The target is a DUF4019 domain-containing protein from an unclassified Pseudoalteromonas.

Target sequence: MKKQCVLLVFMVFATFNLQANEEQTAATQWLALVDSGDYSLSWQHSGTFFKENVSQDLWVSKLGEVRNPLGDVKSRQQLNRKTFDSLPQLPKGEYVLLQFNTDFANRSESTETVTLKKSDQKWLVIGYFIQ

Starting nanobody, numbered sequentially: QVQLVESGGGLVQAGGSLRLSCAASGALFYFHQMTWFRQAPGKEREFVAAVIVLDGSTTYLPSVKGRFTISRDNAKNTVYLQMSSLKPEDTAVYYCGGTLLGPSIRAEDYDYWGQGTQVTVSS

Nothing here is measured at the bench: the structures are computed, and each effect is judged from the predicted interface.

The first variant carries Y30→F and L54→F, and its predicted affinity is improved. In CDR1, Y30 lies against target N53 and V54 and hydrogen-bonds to the N53 backbone, whereas F30 rests on target L87 and L90. In CDR2, L54 only grazes target L97, but the broader F54 meets both L97 and F129. Either new hydrophobic contact could help, and both mutations enter the parent sequence.

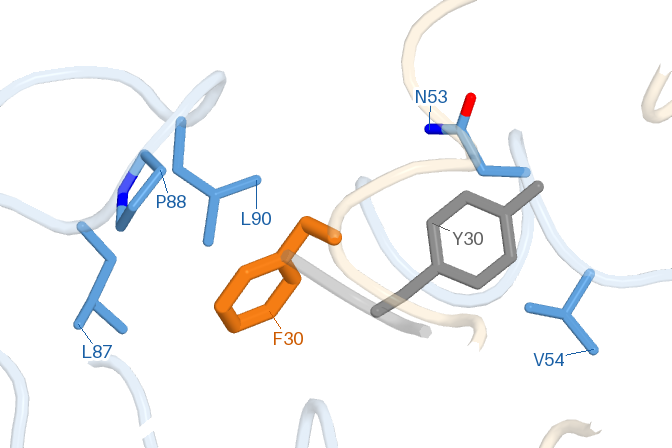
Y30→F near target N53, V54, L87 and L90, with the old side chain gray, the new one orange and target residues blue. Only one of the repeated predictions is pictured each time, with dashes for its possible hydrogen bonds; a bond that most other predictions lack is treated as absent in the text.

For F54→H with L101→F, predicted binding is lower. The more polar H54 keeps target F129 but loses L97. In CDR3, L101 nestles among target W59, K62, L63, V66 and Y128, with a backbone hydrogen bond to I130. F101 loses Y128 and that bond, suggesting that a rigid ring fits poorly. The parent sequence stays.

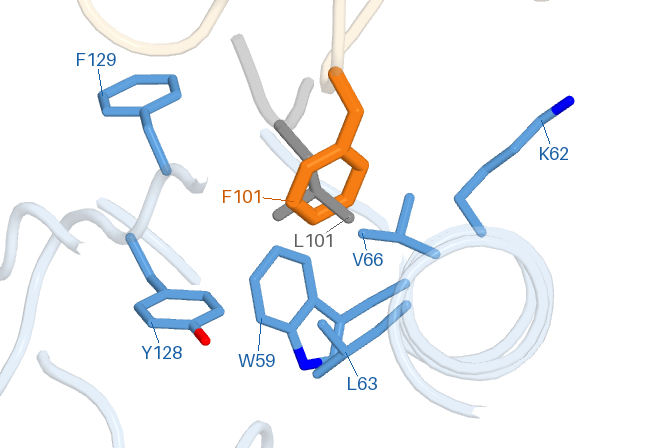
L101→F beside target W59, K62, L63, V66 and Y128.

Together, L100→Q and L101→Y are expected to weaken the complex greatly. No reliable pose emerges, so explanations are tentative. Glutamine puts a polar amide where binder L100 touches target V54 and L58, and tyrosine may crowd the pocket that holds L101.

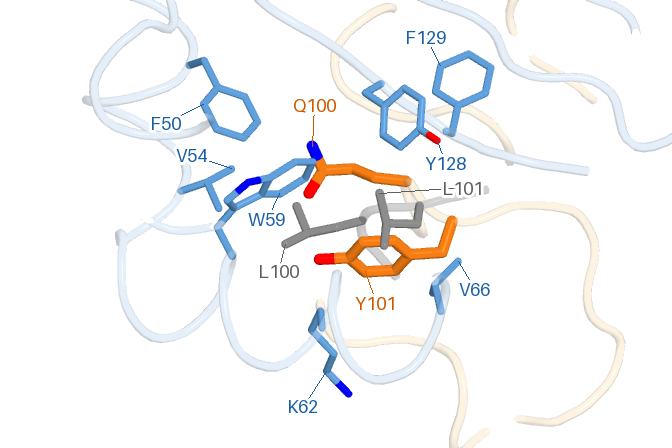
L100→Q and L101→Y near target V54, W59, K62 and Y128.

Given L28→V and L100→V, the binder is predicted to bind worse. L28, in CDR1, has no consistent target contact to lose, while a shorter side chain at 100 might fall short of target V54 and L58. The pose is too uncertain to tell.

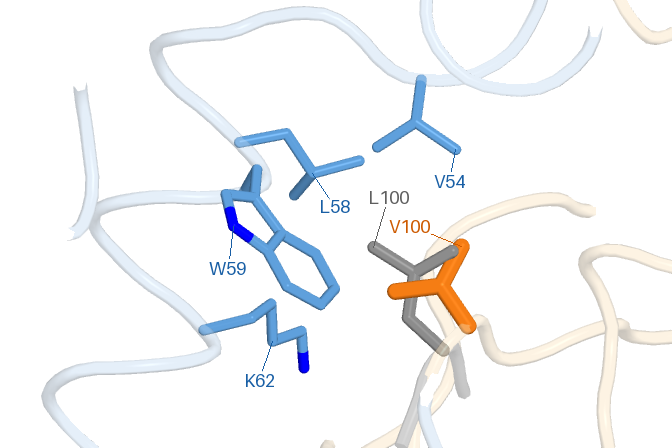
L100→V beside target V54 and L58.

Incorporating F31→W and L101→F is predicted to reduce affinity sharply, leaving no dependable pose. In the parent sequence, F31 of CDR1 lies against target F49, F50, N53 and V54. Both mutations enlarge side chains that already have close neighbors, so crowding is plausible at either site.

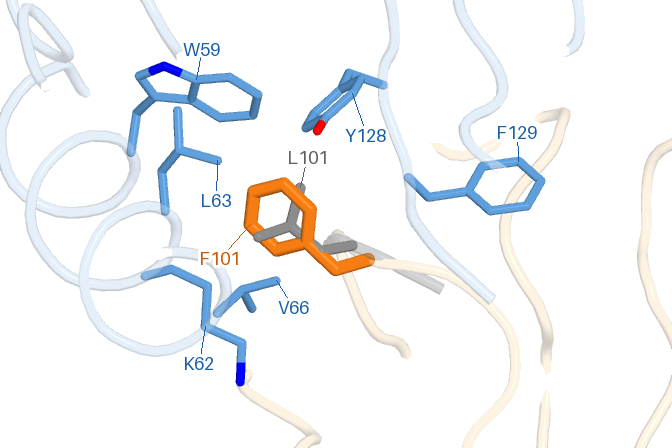
L101→F among target W59, L63, V66 and Y128.

L28→I with F54→P is expected to make a looser binder than the parent sequence. The placement is again uncertain. Proline removes the ring that covers target L97 and F129 and constrains the CDR2 backbone, which seems more consequential than reshaping L28.

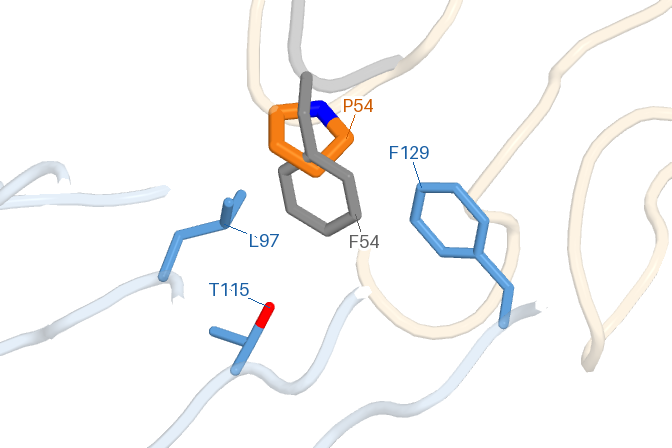
F54→P near target L97, T115 and F129.

With L100→A and G102→L, predicted affinity is severely compromised, and no trustworthy pose is found. Alanine removes most of the side chain that meets target V54 and L58. Leucine adds bulk where binder G102 skims target F129 and I130. Either could unsettle CDR3.

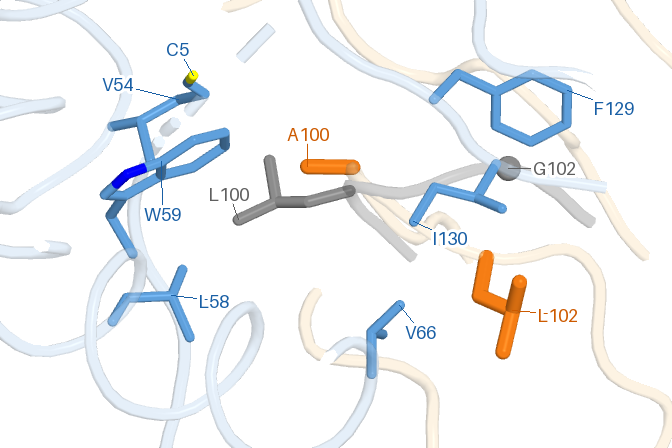
L100→A and G102→L near target V54, L58, F129 and I130.

For F30→Y with T99→I, predicted binding is higher. Binder residue 30 moves from target L87 and L90 to F49, F50, N53, V54, I126 and G127, and hydrogen-bonds to the backbones of F50 and I126. In CDR3, I99 keeps threonine's light touch on target K62 and also brushes F129, which binder P103 now contacts too. Both mutations join the parent sequence. Opposite swaps at position 30 have now each accompanied a gain, so tyrosine is not clearly the better residue.

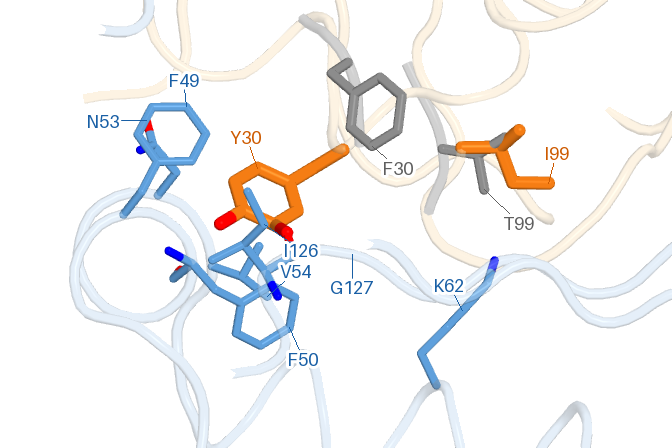
F30→Y and T99→I near target F50, K62 and I126, with the old binder laid onto the new pose.

The pair F54→Q and D111→N is expected to weaken the complex greatly. Binder F54, by now resting on target T113 and F129, gives way to a glutamine that meets only L97, and binder Q33 also loses F129. In CDR3, D111 touches target L58 and forms a salt bridge with K62, while neutral N111 merely touches K62. Both sites thus give up contacts.

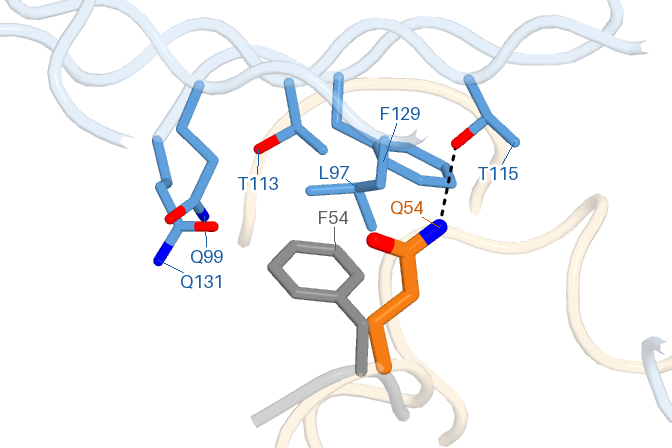
F54→Q near target L97, T113 and F129.

If given F29→M and L101→G, the binder is predicted to bind far worse. Methionine replaces a CDR1 ring that touches target I126, and glycine would empty the pocket around target W59 and Y128. The vacancy is the more obvious suspect, though no credible pose is available to check it.

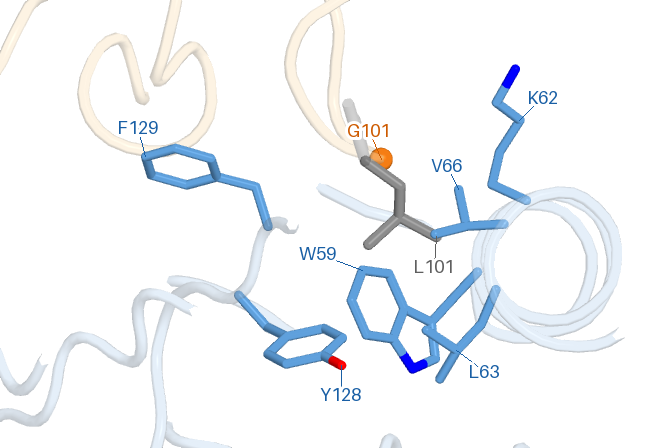
L101→G beside target W59, L63, V66 and Y128.

Introducing F29→L and L100→F is predicted to cut affinity steeply, again without a settled pose. The first shrinks the side chain on target I126, and the second enlarges the one on V54 and L58. Smaller, larger and polar replacements for binder L100 have all fared poorly, though always alongside another mutation.

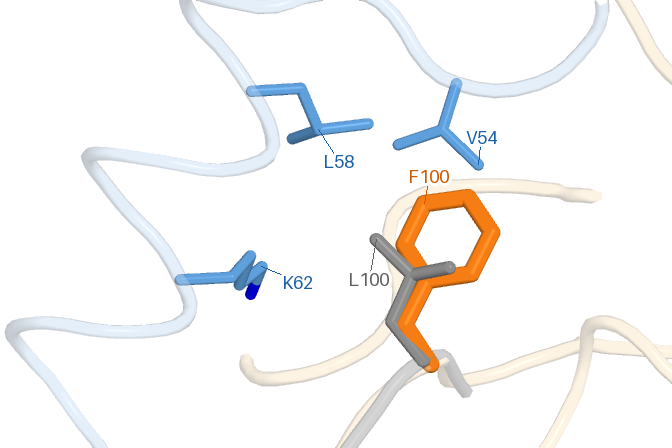
L100→F beside target V54, L58 and K62.

F54→L with I105→V is expected to make the binder neither tighter nor looser. L54 trades target T113 and F129 for L97, and binder Q33 and P103 also leave F129. A new hydrogen bond from the backbone of framework A75 to target Q89 may compensate. CDR3 residue 105 makes no lasting contact in either form. The parent sequence is retained.

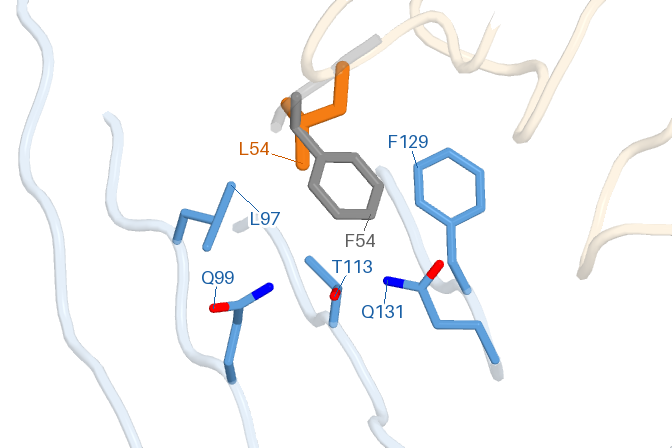
F54→L near target L97, T113 and F129.

With Y30→F and H32→A, predicted affinity is essentially unaltered. F30 loses the hydrogen bonds but keeps target F49, F50 and N53 and adds L90. In CDR1, A32 still touches target F129, as histidine does. Neither the hydroxyl nor the imidazole appears essential, but neither mutation is adopted.

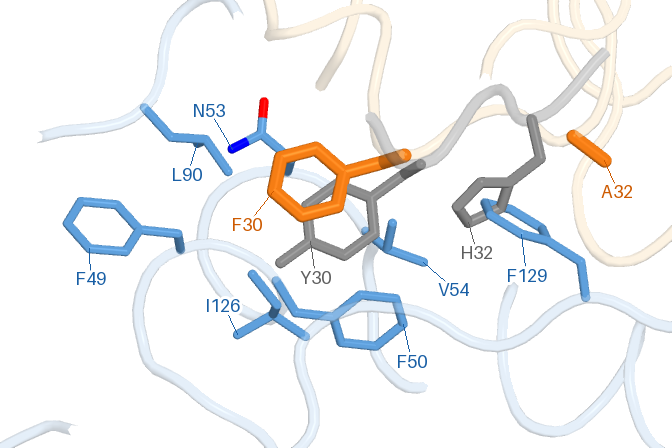
Y30→F and H32→A near target F49, F50, N53 and F129.

For F29→W with F54→Y, predicted binding is much lower. W29 keeps target I126 and adds L90. Y54 touches target L97 and hydrogen-bonds to Q99 but leaves T113 and F129, and binder Q33 and P103 lose F129 too. Similar losses are tolerated with F54→L and I105→V, so the contacts do not fully explain this drop.

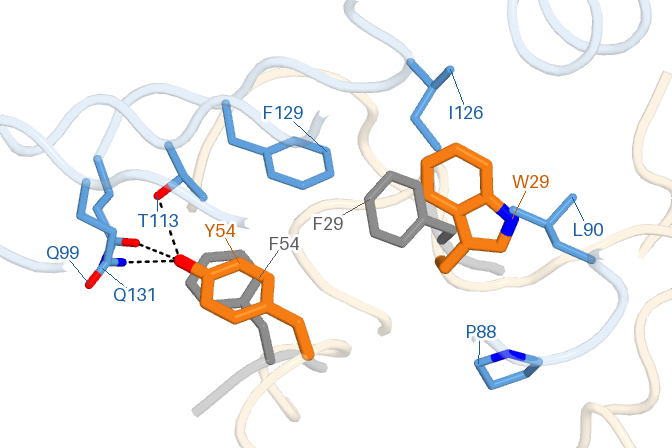
F29→W and F54→Y near target L90, Q99, I126 and F129.

F29→Y and L101→M are expected to weaken the complex substantially. Y29 leaves target I126 and only grazes P88. M101 keeps all of leucine's pocket neighbors but loses the backbone bond to target I130, suggesting that shape matters here as well as hydrophobicity.

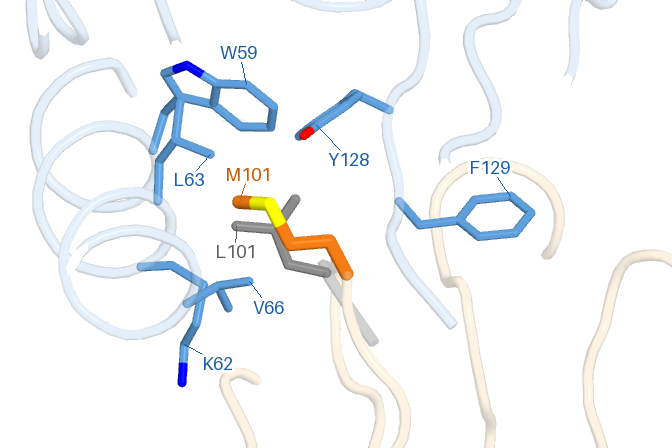
L101→M among target W59, K62, L63, V66 and Y128.

Given G102→R and D111→I, the binder is predicted to bind better. R102 reaches target V66, and I111 lies against L58 and K62. The gain comes despite the loss of the salt bridge, of binder D109's backbone bond to K62, and of binder L100's contact with target V54. Isoleucine plausibly suits the nonpolar surface of L58 and the lysine's hydrocarbon stem, though arginine may contribute as much. Both mutations enter the parent sequence.

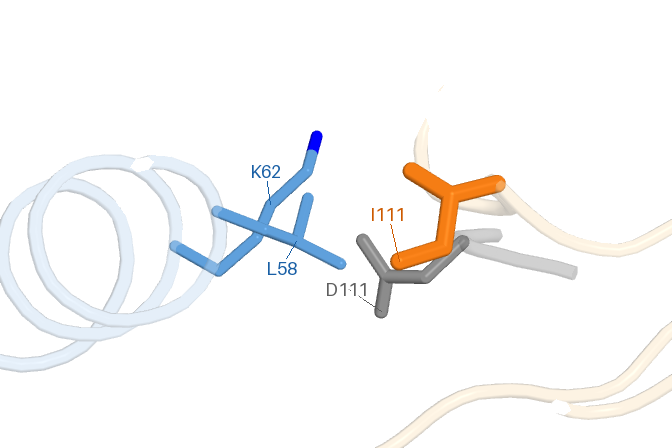
D111→I beside target L58 and K62.

Incorporating F54→L and I99→T is predicted to reduce affinity. L54 again exchanges target T113 and F129 for L97, and binder Q33 and I52 lose F129. T99 brushes F129 just as isoleucine does. Thinner coverage of F129 may matter, but F54→L has also appeared in a neutral variant, so it cannot take the blame alone. The parent sequence stands.

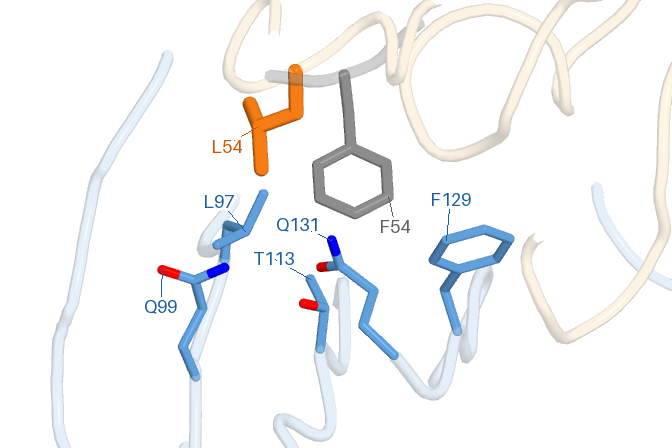
F54→L beside target L97, T113 and F129.

The best design therefore differs from the start by L54→F, T99→I, G102→R and D111→I. Its interface is confidently modelled, and it is predicted to bind far better than the starting nanobody.

Final sequence: QVQLVESGGGLVQAGGSLRLSCAASGALFYFHQMTWFRQAPGKEREFVAAVIVFDGSTTYLPSVKGRFTISRDNAKNTVYLQMSSLKPEDTAVYYCGGILLRPSIRAEDYIYWGQGTQVTVSS

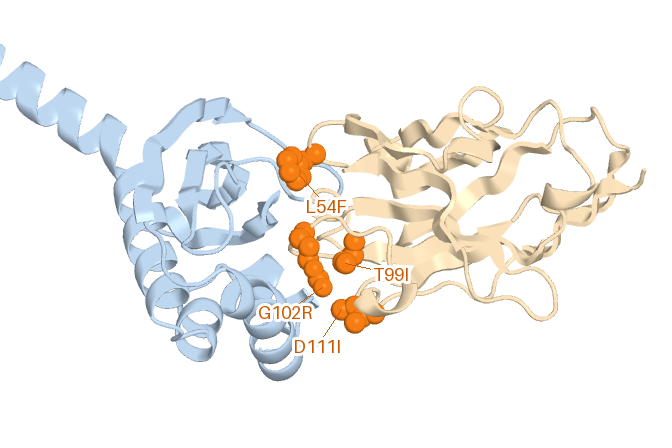
The final complex, with the target pale blue, the binder pale orange and side chains that differ from the start as orange spheres.

The predictions favor a largely hydrophobic interface, with the caveat that every mutation is tested in a pair. Leucine at binder 101 fills the pocket of target W59, K62, L63, V66 and Y128 while its backbone bonds to I130. Phenylalanine at 54 covers target T113 and F129, with binder Q33, I52 and P103 also gathered on F129. Isoleucine at 111, on target L58 and K62, works together with arginine at 102, on V66, so the salt bridge appears dispensable. Isoleucine is favored at 99, although it makes little contact.

CDR1 shifts between models, ending with Y30 on target L87 and P88, F31 on T115, I126 and G127, and L28 on N53 and V54. Either tyrosine or phenylalanine serves at 30. The predictions discourage aromatics, methionine or glycine at 101, and polar residues or proline at 54. They also favor leaving binder F29 and L100 alone: neither is a steady contact in the final model, yet every variant that replaces one fares worse.